Researcher: The target is a DUF433 domain-containing protein from Cyanobacteriota: MTLASNEQTAIIRTERGLTIAGTRITLYDVMDYVTAQYPPKFIQGLFDLTEEQINTALAYIEAHRADVEAEYQQVLKEAEELRQYYEEQNRERVARIAAQPPKPGSEAAWEKLRVAKAKRESKV

The starting design is a 78-residue minibinder: PRARILEDGELLLELDNDDLSSIEDFIDFGFRYAIESLSRNPNLILTVIVEDDDGNEEIFTLRLVDGEIVVRVRRRLN

This is the structural model for those sequences.
């Protein structure tokens, strides 16, 4: 493994706002999961970040929480129509699925899941 | 199209066109499993990743927050 990443892991300001250096990931992207109380290790994996990158991002957020939160709220406001659309769509999807039986033709997928679950349990 | 289902970030299952045929079918299956799993283990975090034929992904994460299933969506374009 090369350590050429000795470039400082930093939070920089780009046209998209506060951004993790060397990535296209903004702190507002991270805030979507911070505000939903996702664990740091989960967020790291979701965005394919190094441990240093996620730790730097979270430390920056906590050290500048008021400013980051204000910018995050502005980002949410500017994307409010689209965000609300997807949130409502997914809420409706959850409700529909909870109220209906599995679709016909999904039997192969459910069998594959059953086998995968059984295999995981046998590793105990 | 294809899909991956993760539990707490760990890959559980991969699906392809031998298993399901449309993007909506992949999403429906993944959401159904997530809803059922959360009813039995409310602390899980379920991830459903659906990839179209162009390599574009939609990443759904589902968890219970204060008794409600909260969904987050991230899109990753190819």
């Amino acid at each position: 493994m090369t350590l050429a990443s000795n470039e400082q892991t930093a939070i920089i300001r780009t046209e998209r706002g506060l951004t993790i250096a060397g990535t296209r990931i903004t702190l507002y992207d991270v805030m979507d999961y911070v505000t939903a109380q996702y664990p740091p290790k989960f967020i790291q994996g979701l965005f394919d970040l190094t441990e240093e990158q996620i730790n730097t991002a979270l430390a920056y957020i906590e050290a500048h929480r008021a400013d980051v939160e204000a910018e995050y709220q502005q980002v949410l406001k500017e994307a409010e129509e689209l965000r609300q659309y997807y949130e409502e769509q997914n809420r409706e999807r959850v409700a529909r699925i909870a109220a209906q039986p599995p679709k016909p033709g999904s039997e192969a997928a459910w069998e594959k899941l059953r086998v995968a679950k059984a295999k995981r349990e046998s590793k105990v | 199209p294809r899909a991956r289902i993760l539990e707490d970030g760990e890959l559980l299952l991969e699906l392809d066109n031998d298993d399901l045929s449309s993007i909506e079918d992949f999403i429906d299956f993944g959401f159904r499993y997530a809803i059922e799993s959360l009813s039995r283990n409310p602390n899980l975090i379920l991830t459903v990743i659906v990839e179209d034929d162009d390599g574009n992904e939609e990443i759904f994460t589902l968890r219970l927050v204060d008794g409600e299933i909260v969904v987050r969506v991230r899109r990753r374009l190819n």

Where do they meet?

Modeller: All structures and binding outcomes here are computed, not measured. The binder's helix and second strand lie against the target's R93 to R120 stretch, where hydrophobic V94, I97, W110 and L113 sit among lysines and arginines. A binder loop and its later strands reach another patch, around target Y33, Y38 and F42.

Researcher: Call the best design so far the reference. What happens in the first step, L11→P with L77→P?

Modeller: Predicted affinity increases, making this the reference. On strand 2, P11 keeps leucine's backbone hydrogen bond to target R120, and binder E10 adds another. Loop residue 77, previously without a stable contact, now grazes target R24. Proline may stiffen the backbone usefully, but neither substitution is isolated.

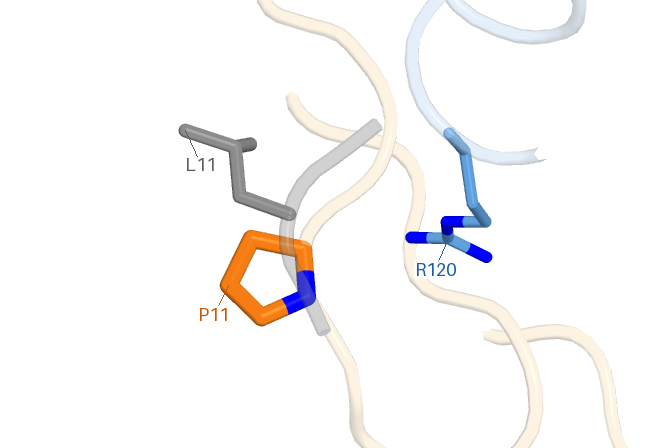
L11→P beside target R120, with the old side chain gray, the new one orange and target residues blue. Throughout, dashed lines are the polar contacts of just the one model drawn; the description keeps to bonds found in a majority of the models.

Researcher: What about E14→Q with F31→Q?

Modeller: The pair is disfavored by the calculation. Position 14 on strand 2 retains its backbone bond to target K112. In the helix, F31 rests against target R93, V94 and I97; glutamine gives up V94 and hydrogen-bonds to N90. Poorer hydrophobic coverage is a plausible cause.

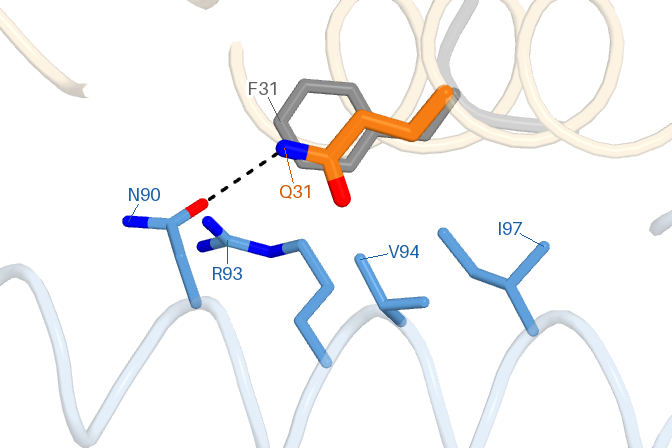
F31→Q with target N90, R93, V94 and I97.

Researcher: And F31→D alone?

Modeller: Predicted affinity falls sharply. No reliable bound arrangement emerges, so the new contacts are unknown. A short, charged side chain presumably cannot replace the ring over target V94 and I97, even with R93 nearby.

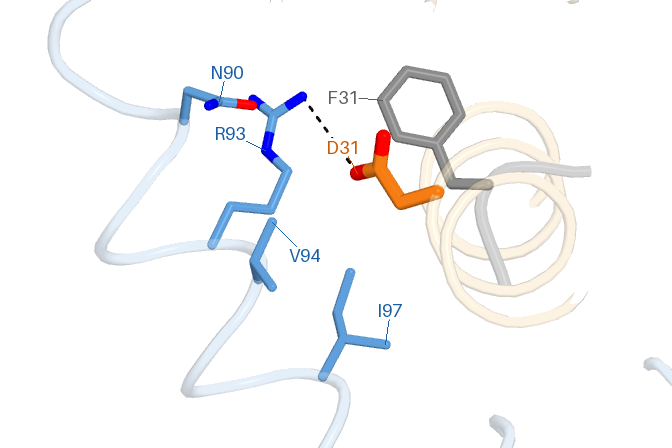
F31→D with target N90, R93, V94 and I97.

Researcher: How does R72→M fare?

Modeller: It is far superior by the score and joins the reference. On strand 5, arginine's salt bridge to target D32 gives way to methionine packing against target D32, Y33 and Y38. A flexible, nonpolar chain seems to suit this aromatic neighborhood better than a charged one.

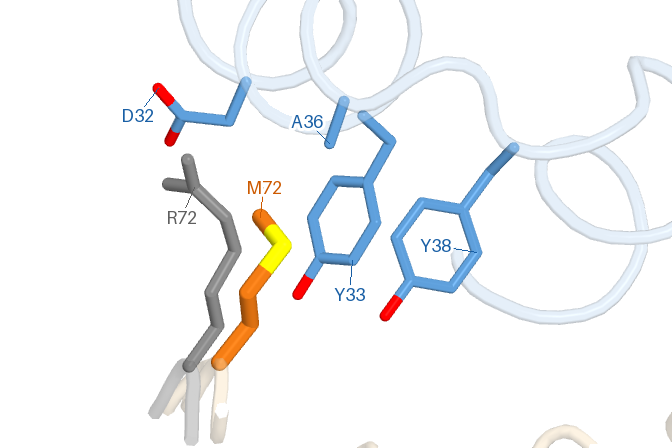
R72→M among target D32, Y33, A36 and Y38.

Researcher: What do I45→L and T47→A do together?

Modeller: They are predicted to boost binding, and both carry forward. In its loop, L45 keeps isoleucine's contacts with target Y38 and F42 and adds P39. On strand 3, A47 settles against F42, which threonine only brushes. Binder E10 also gains a salt bridge to target K41. The pair may fit this patch more closely.

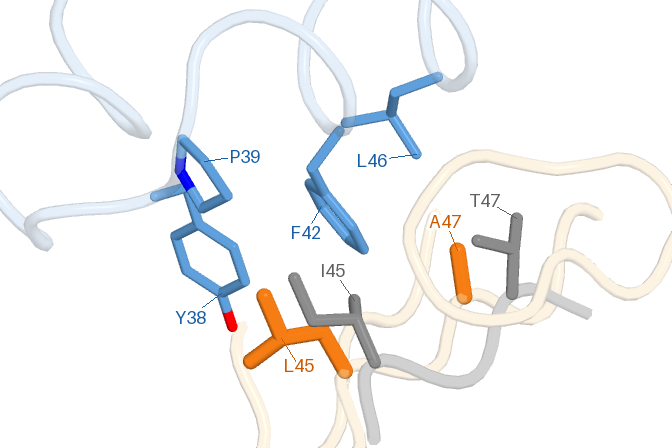
I45→L and T47→A near target Y38, P39, F42 and L46.

Researcher: And I27→W with R32→Y, both in the helix?

Modeller: Predicted affinity decreases greatly. Position 27 meets target R93 either way. Tyrosine at 32 preserves packing with target I97, P102 and W110, but loses arginine's hydrogen bonds to the backbone of I97, Q100 and P101. Arginine can donate to several carbonyls at once, so that loss is suspect, though tryptophan's bulk could contribute.

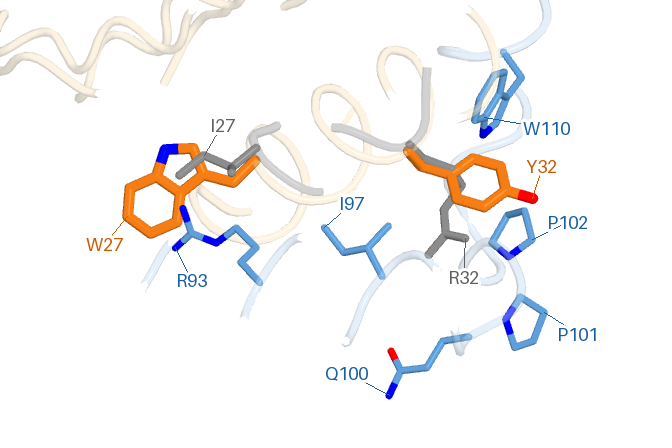
R32→Y and I27→W with target R93, I97, Q100, P101, P102 and W110.

Researcher: What follows from L13→A with L20→Y?

Modeller: The design is inferior by the score. L13 on strand 2 lies against target K112 and L113, whereas alanine hardly reaches L113. Loop residue L20 contacts target S106 and A109, whereas tyrosine finds no lasting partner. Either loss of packing could be responsible.

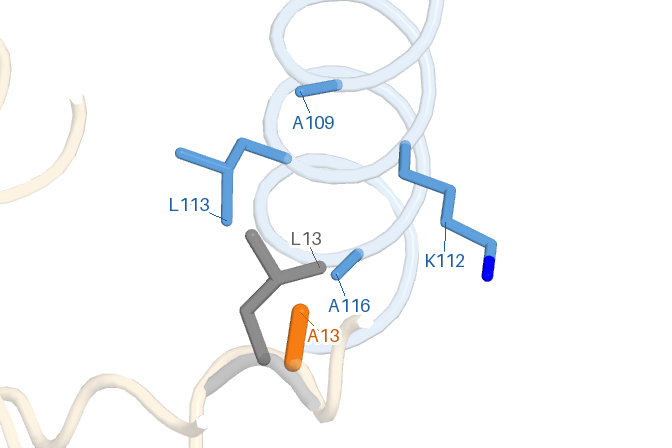
L13→A facing target A109, K112, L113 and A116.

Researcher: What about L13→V?

Modeller: Predicted affinity is essentially unchanged, so the reference keeps leucine. Valine maintains contact with target K112 and L113 and adds A116. A smaller branched hydrophobe apparently suffices here.

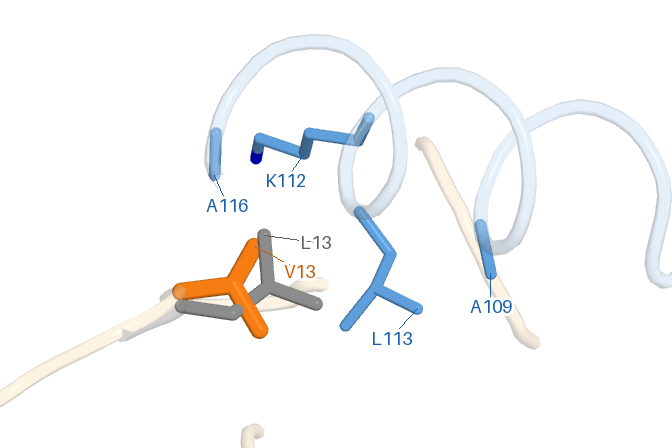
L13→V facing target A109, K112, L113 and A116.

Researcher: And E36→N with R76→H?

Modeller: The calculation has no real preference, and neither is kept. Helix position 36 only skims target W110 in both forms. On strand 5, histidine packs against target D29 and F47, replacing arginine's glancing contacts with R24, I25 and F47. Binder A47 meanwhile loses target F42, perhaps offsetting that gain.

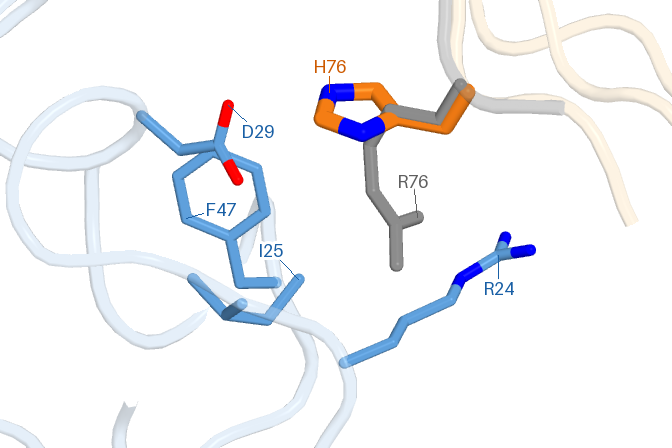
R76→H near target R24, I25, D29 and F47.

Researcher: How does R63→F compare with the reference?

Modeller: It is predicted to diminish binding. Both side chains on strand 4 lie against target Y38, but only arginine hydrogen-bonds to the backbone of target A36. Phenylalanine has no side-chain donor, and its ring apparently does not compensate.

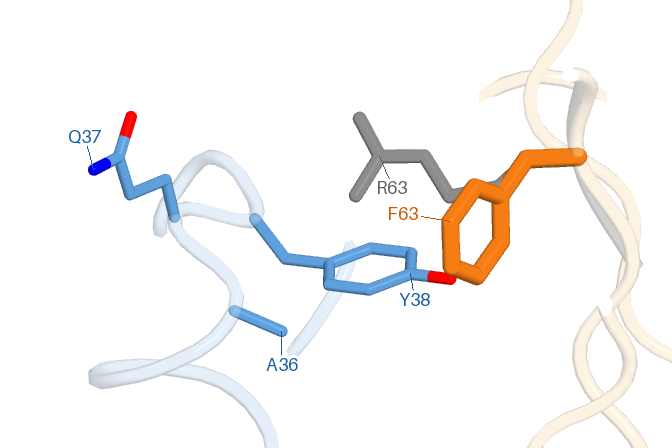
R63→F beside target A36, Q37 and Y38.

Researcher: What happens with T61→Y and R76→I?

Modeller: This step is strongly disfavored by the calculation. T61 on strand 4 nestles among target Y33, Y38, F42 and L46 and hydrogen-bonds to Y38. Tyrosine retains only Y33 and L46, suggesting it is too large for that niche. Isoleucine at 76 firms up contact with target R24 and I25, but its share of the outcome cannot be separated.

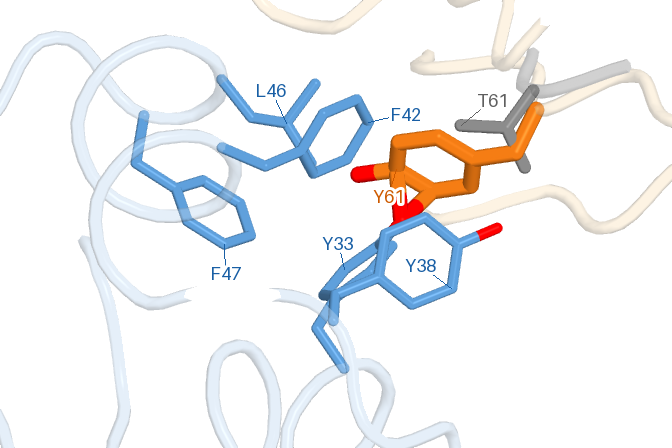
T61→Y among target Y33, Y38, F42, L46 and F47.

Researcher: And E36→F?

Modeller: Predicted affinity holds about level, and the reference stands. Glutamate is at the fringe of target W110, and phenylalanine makes no persistent contact. Added hydrophobic surface seems to offer little at this helix position.

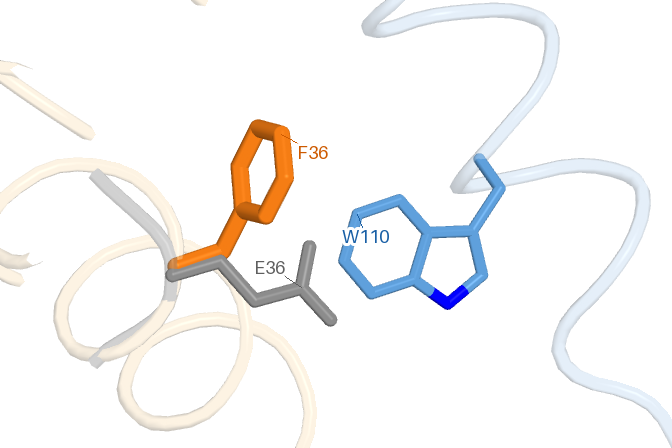
E36→F near target W110.

Researcher: What about V71→R with M72→Q, on strand 5?

Modeller: Predicted affinity falls steeply. R71 keeps valine's contact with target N90 but also presses against target R91, bringing positive charges together. Q72 exchanges methionine's packing against target D32, Y33 and A36 for a hydrogen bond to the D32 backbone. Repulsion and lost packing may both matter.

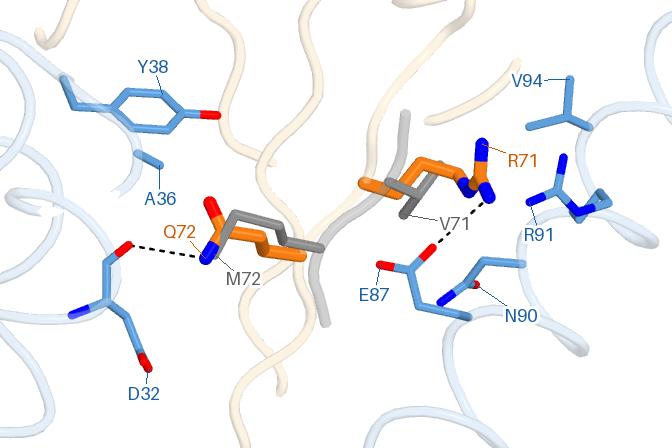
M72→Q and V71→R with target D32, A36, Y38, N90 and R91.

Researcher: And M72→R with N78→Q?

Modeller: By the score, this pair is inferior. Arginine forms a salt bridge and a backbone hydrogen bond with target D32, but gives up methionine's packing. The binder's terminal residue still bonds to target R24, now through backbone. Position 72 looks the likelier cause, although this step cannot establish that.

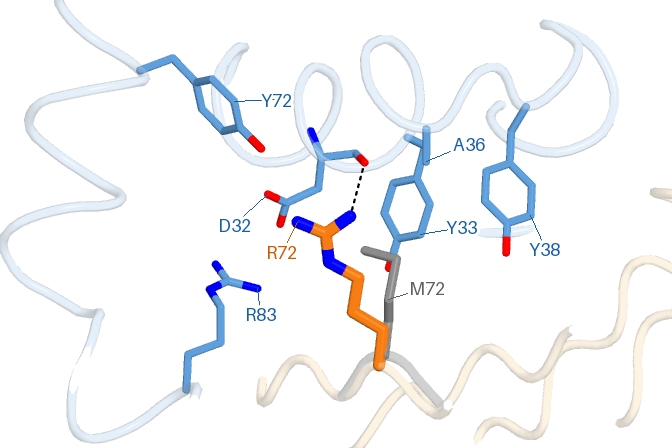
M72→R with target D32, Y33, A36, Y38, Y72 and R83.

Researcher: How do F29→R and I49→H fare?

Modeller: Predicted affinity decreases. F29 in the helix covers target A109, W110 and L113, while arginine touches only S106. On strand 3, histidine retains little of isoleucine's contact with target L46. Both substitutions put polar groups at hydrophobic surfaces, which probably explains the cost.

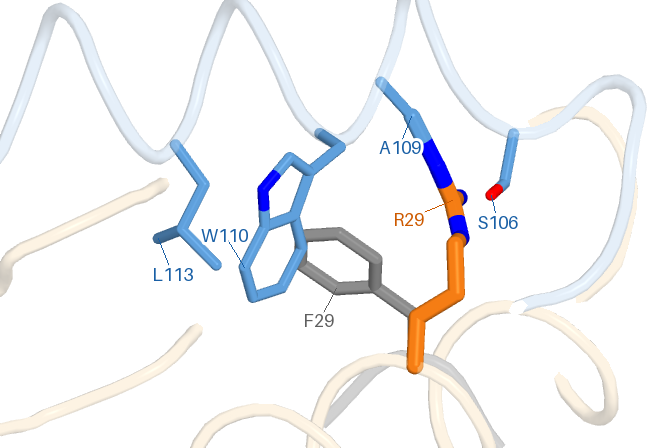
F29→R near target S106, A109, W110 and L113.

Researcher: What comes of E7→D with D19→I?

Modeller: Together they are predicted to diminish binding. E7 on strand 1 forms salt bridges with target K117 and R120; the shorter aspartate reaches only R120. At loop position 19, isoleucine lies against target A108 and A109 but forfeits the salt bridge to K112. This basic helix seems to reward well-placed acids.

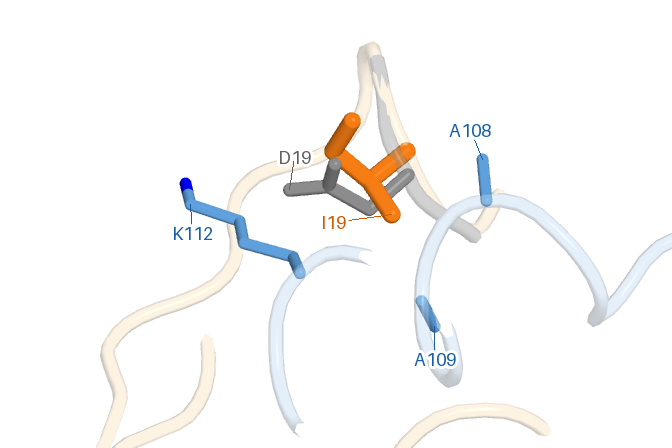
D19→I beside target A108, A109 and K112.

Researcher: And L13→V combined with F29→V?

Modeller: The design roughly ties by the score and is not adopted. V13 keeps target K112 and L113, while V29 retains A109 but loses W110 and L113. Binder I5 newly contacts L113, possibly compensating. The ring at 29 therefore appears dispensable, at least in this combination.

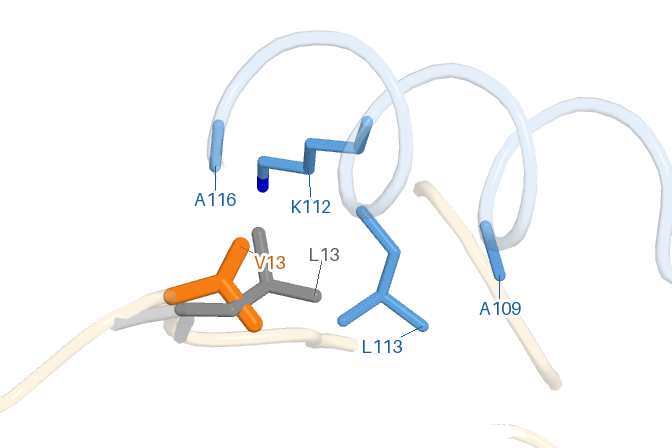
L13→V with target A109, K112, L113 and A116.

Researcher: What does M72→R do by itself?

Modeller: The calculation disfavors it. Packing against target D32, Y33 and A36 is again replaced by a salt bridge and hydrogen bond to D32. With this substitution isolated, the inference is firmer that those polar bonds do not repay the lost nonpolar contact.

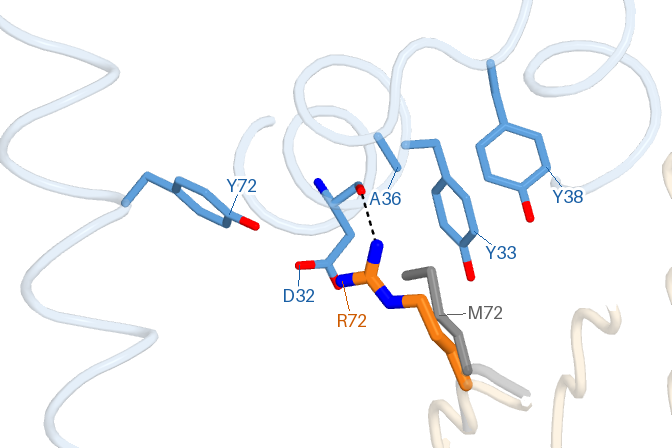
M72→R with target D32, Y33, A36, Y38 and Y72.

Researcher: And A47→R with M72→K?

Modeller: That is predicted to diminish binding greatly. R47 leaves target F42 for L46 and F47, hydrogen-bonding to the L46 backbone. K72 trades methionine's packing for a salt bridge to target D32, and binder E10 loses its bridge to target K41. Two long, charged chains probably disturb the fit across this aromatic patch.

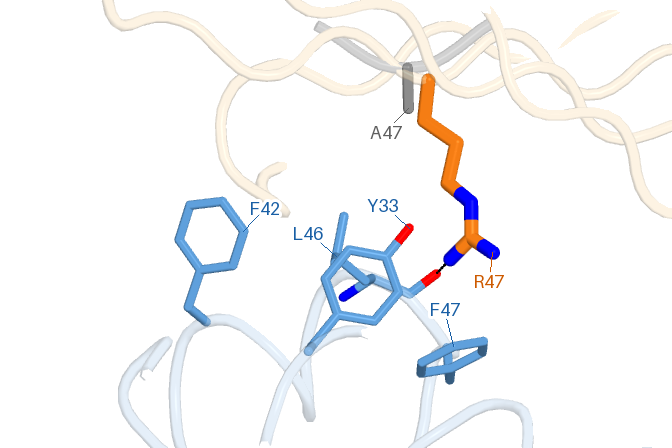
A47→R among target Y33, F42, L46 and F47.

Researcher: Which design is best overall?

Modeller: The one carrying L11→P, I45→L, T47→A, R72→M and L77→P. It is far superior to the start by the score, and its interface is predicted with confidence. Its sequence is: PRARILEDGEPLLELDNDDLSSIEDFIDFGFRYAIESLSRNPNLLLAVIVEDDDGNEEIFTLRLVDGEIVVMVRRRPN

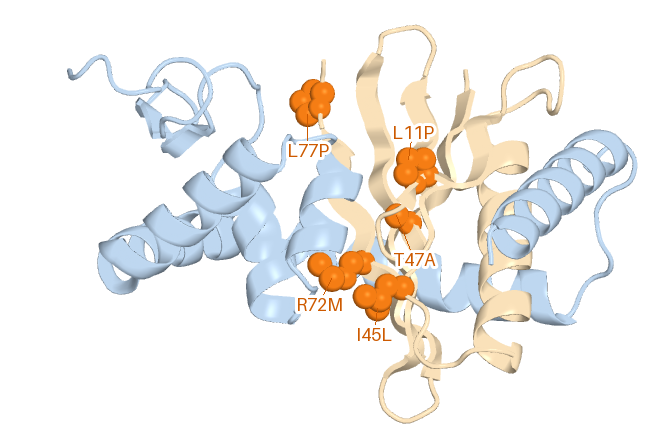
The whole final complex, with the target pale blue, the binder pale orange and side chains that differ from the start as orange spheres.

Researcher: What does this target want from a binder?

Modeller: At the patch around target Y33, Y38 and F42, the predictions favor close, largely nonpolar packing. Methionine at binder position 72 has the clearest support. Leucine at 45 and alanine at 47 are favored as a pair, and T61 and R63 appear useful because they combine packing with hydrogen bonds.

Along the target's R93 to R120 stretch, the predictions favor binder F31 over target V94 and I97, and leucine or valine at binder position 13. Paired substitutions also suggest keeping a hydrophobe at 29, arginine at 32 to bond with the target backbone, and acids at 7 and 19 that reach target K117, R120 and K112.

The calculation argues directly against aspartate at 31, phenylalanine at 63 and arginine at 72. Less directly, it discourages bulky residues at 47 and 61 and a positive charge at 71, next to target R91. Above all, it disfavors giving up hydrophobic packing at 31 or 72 for a polar side chain.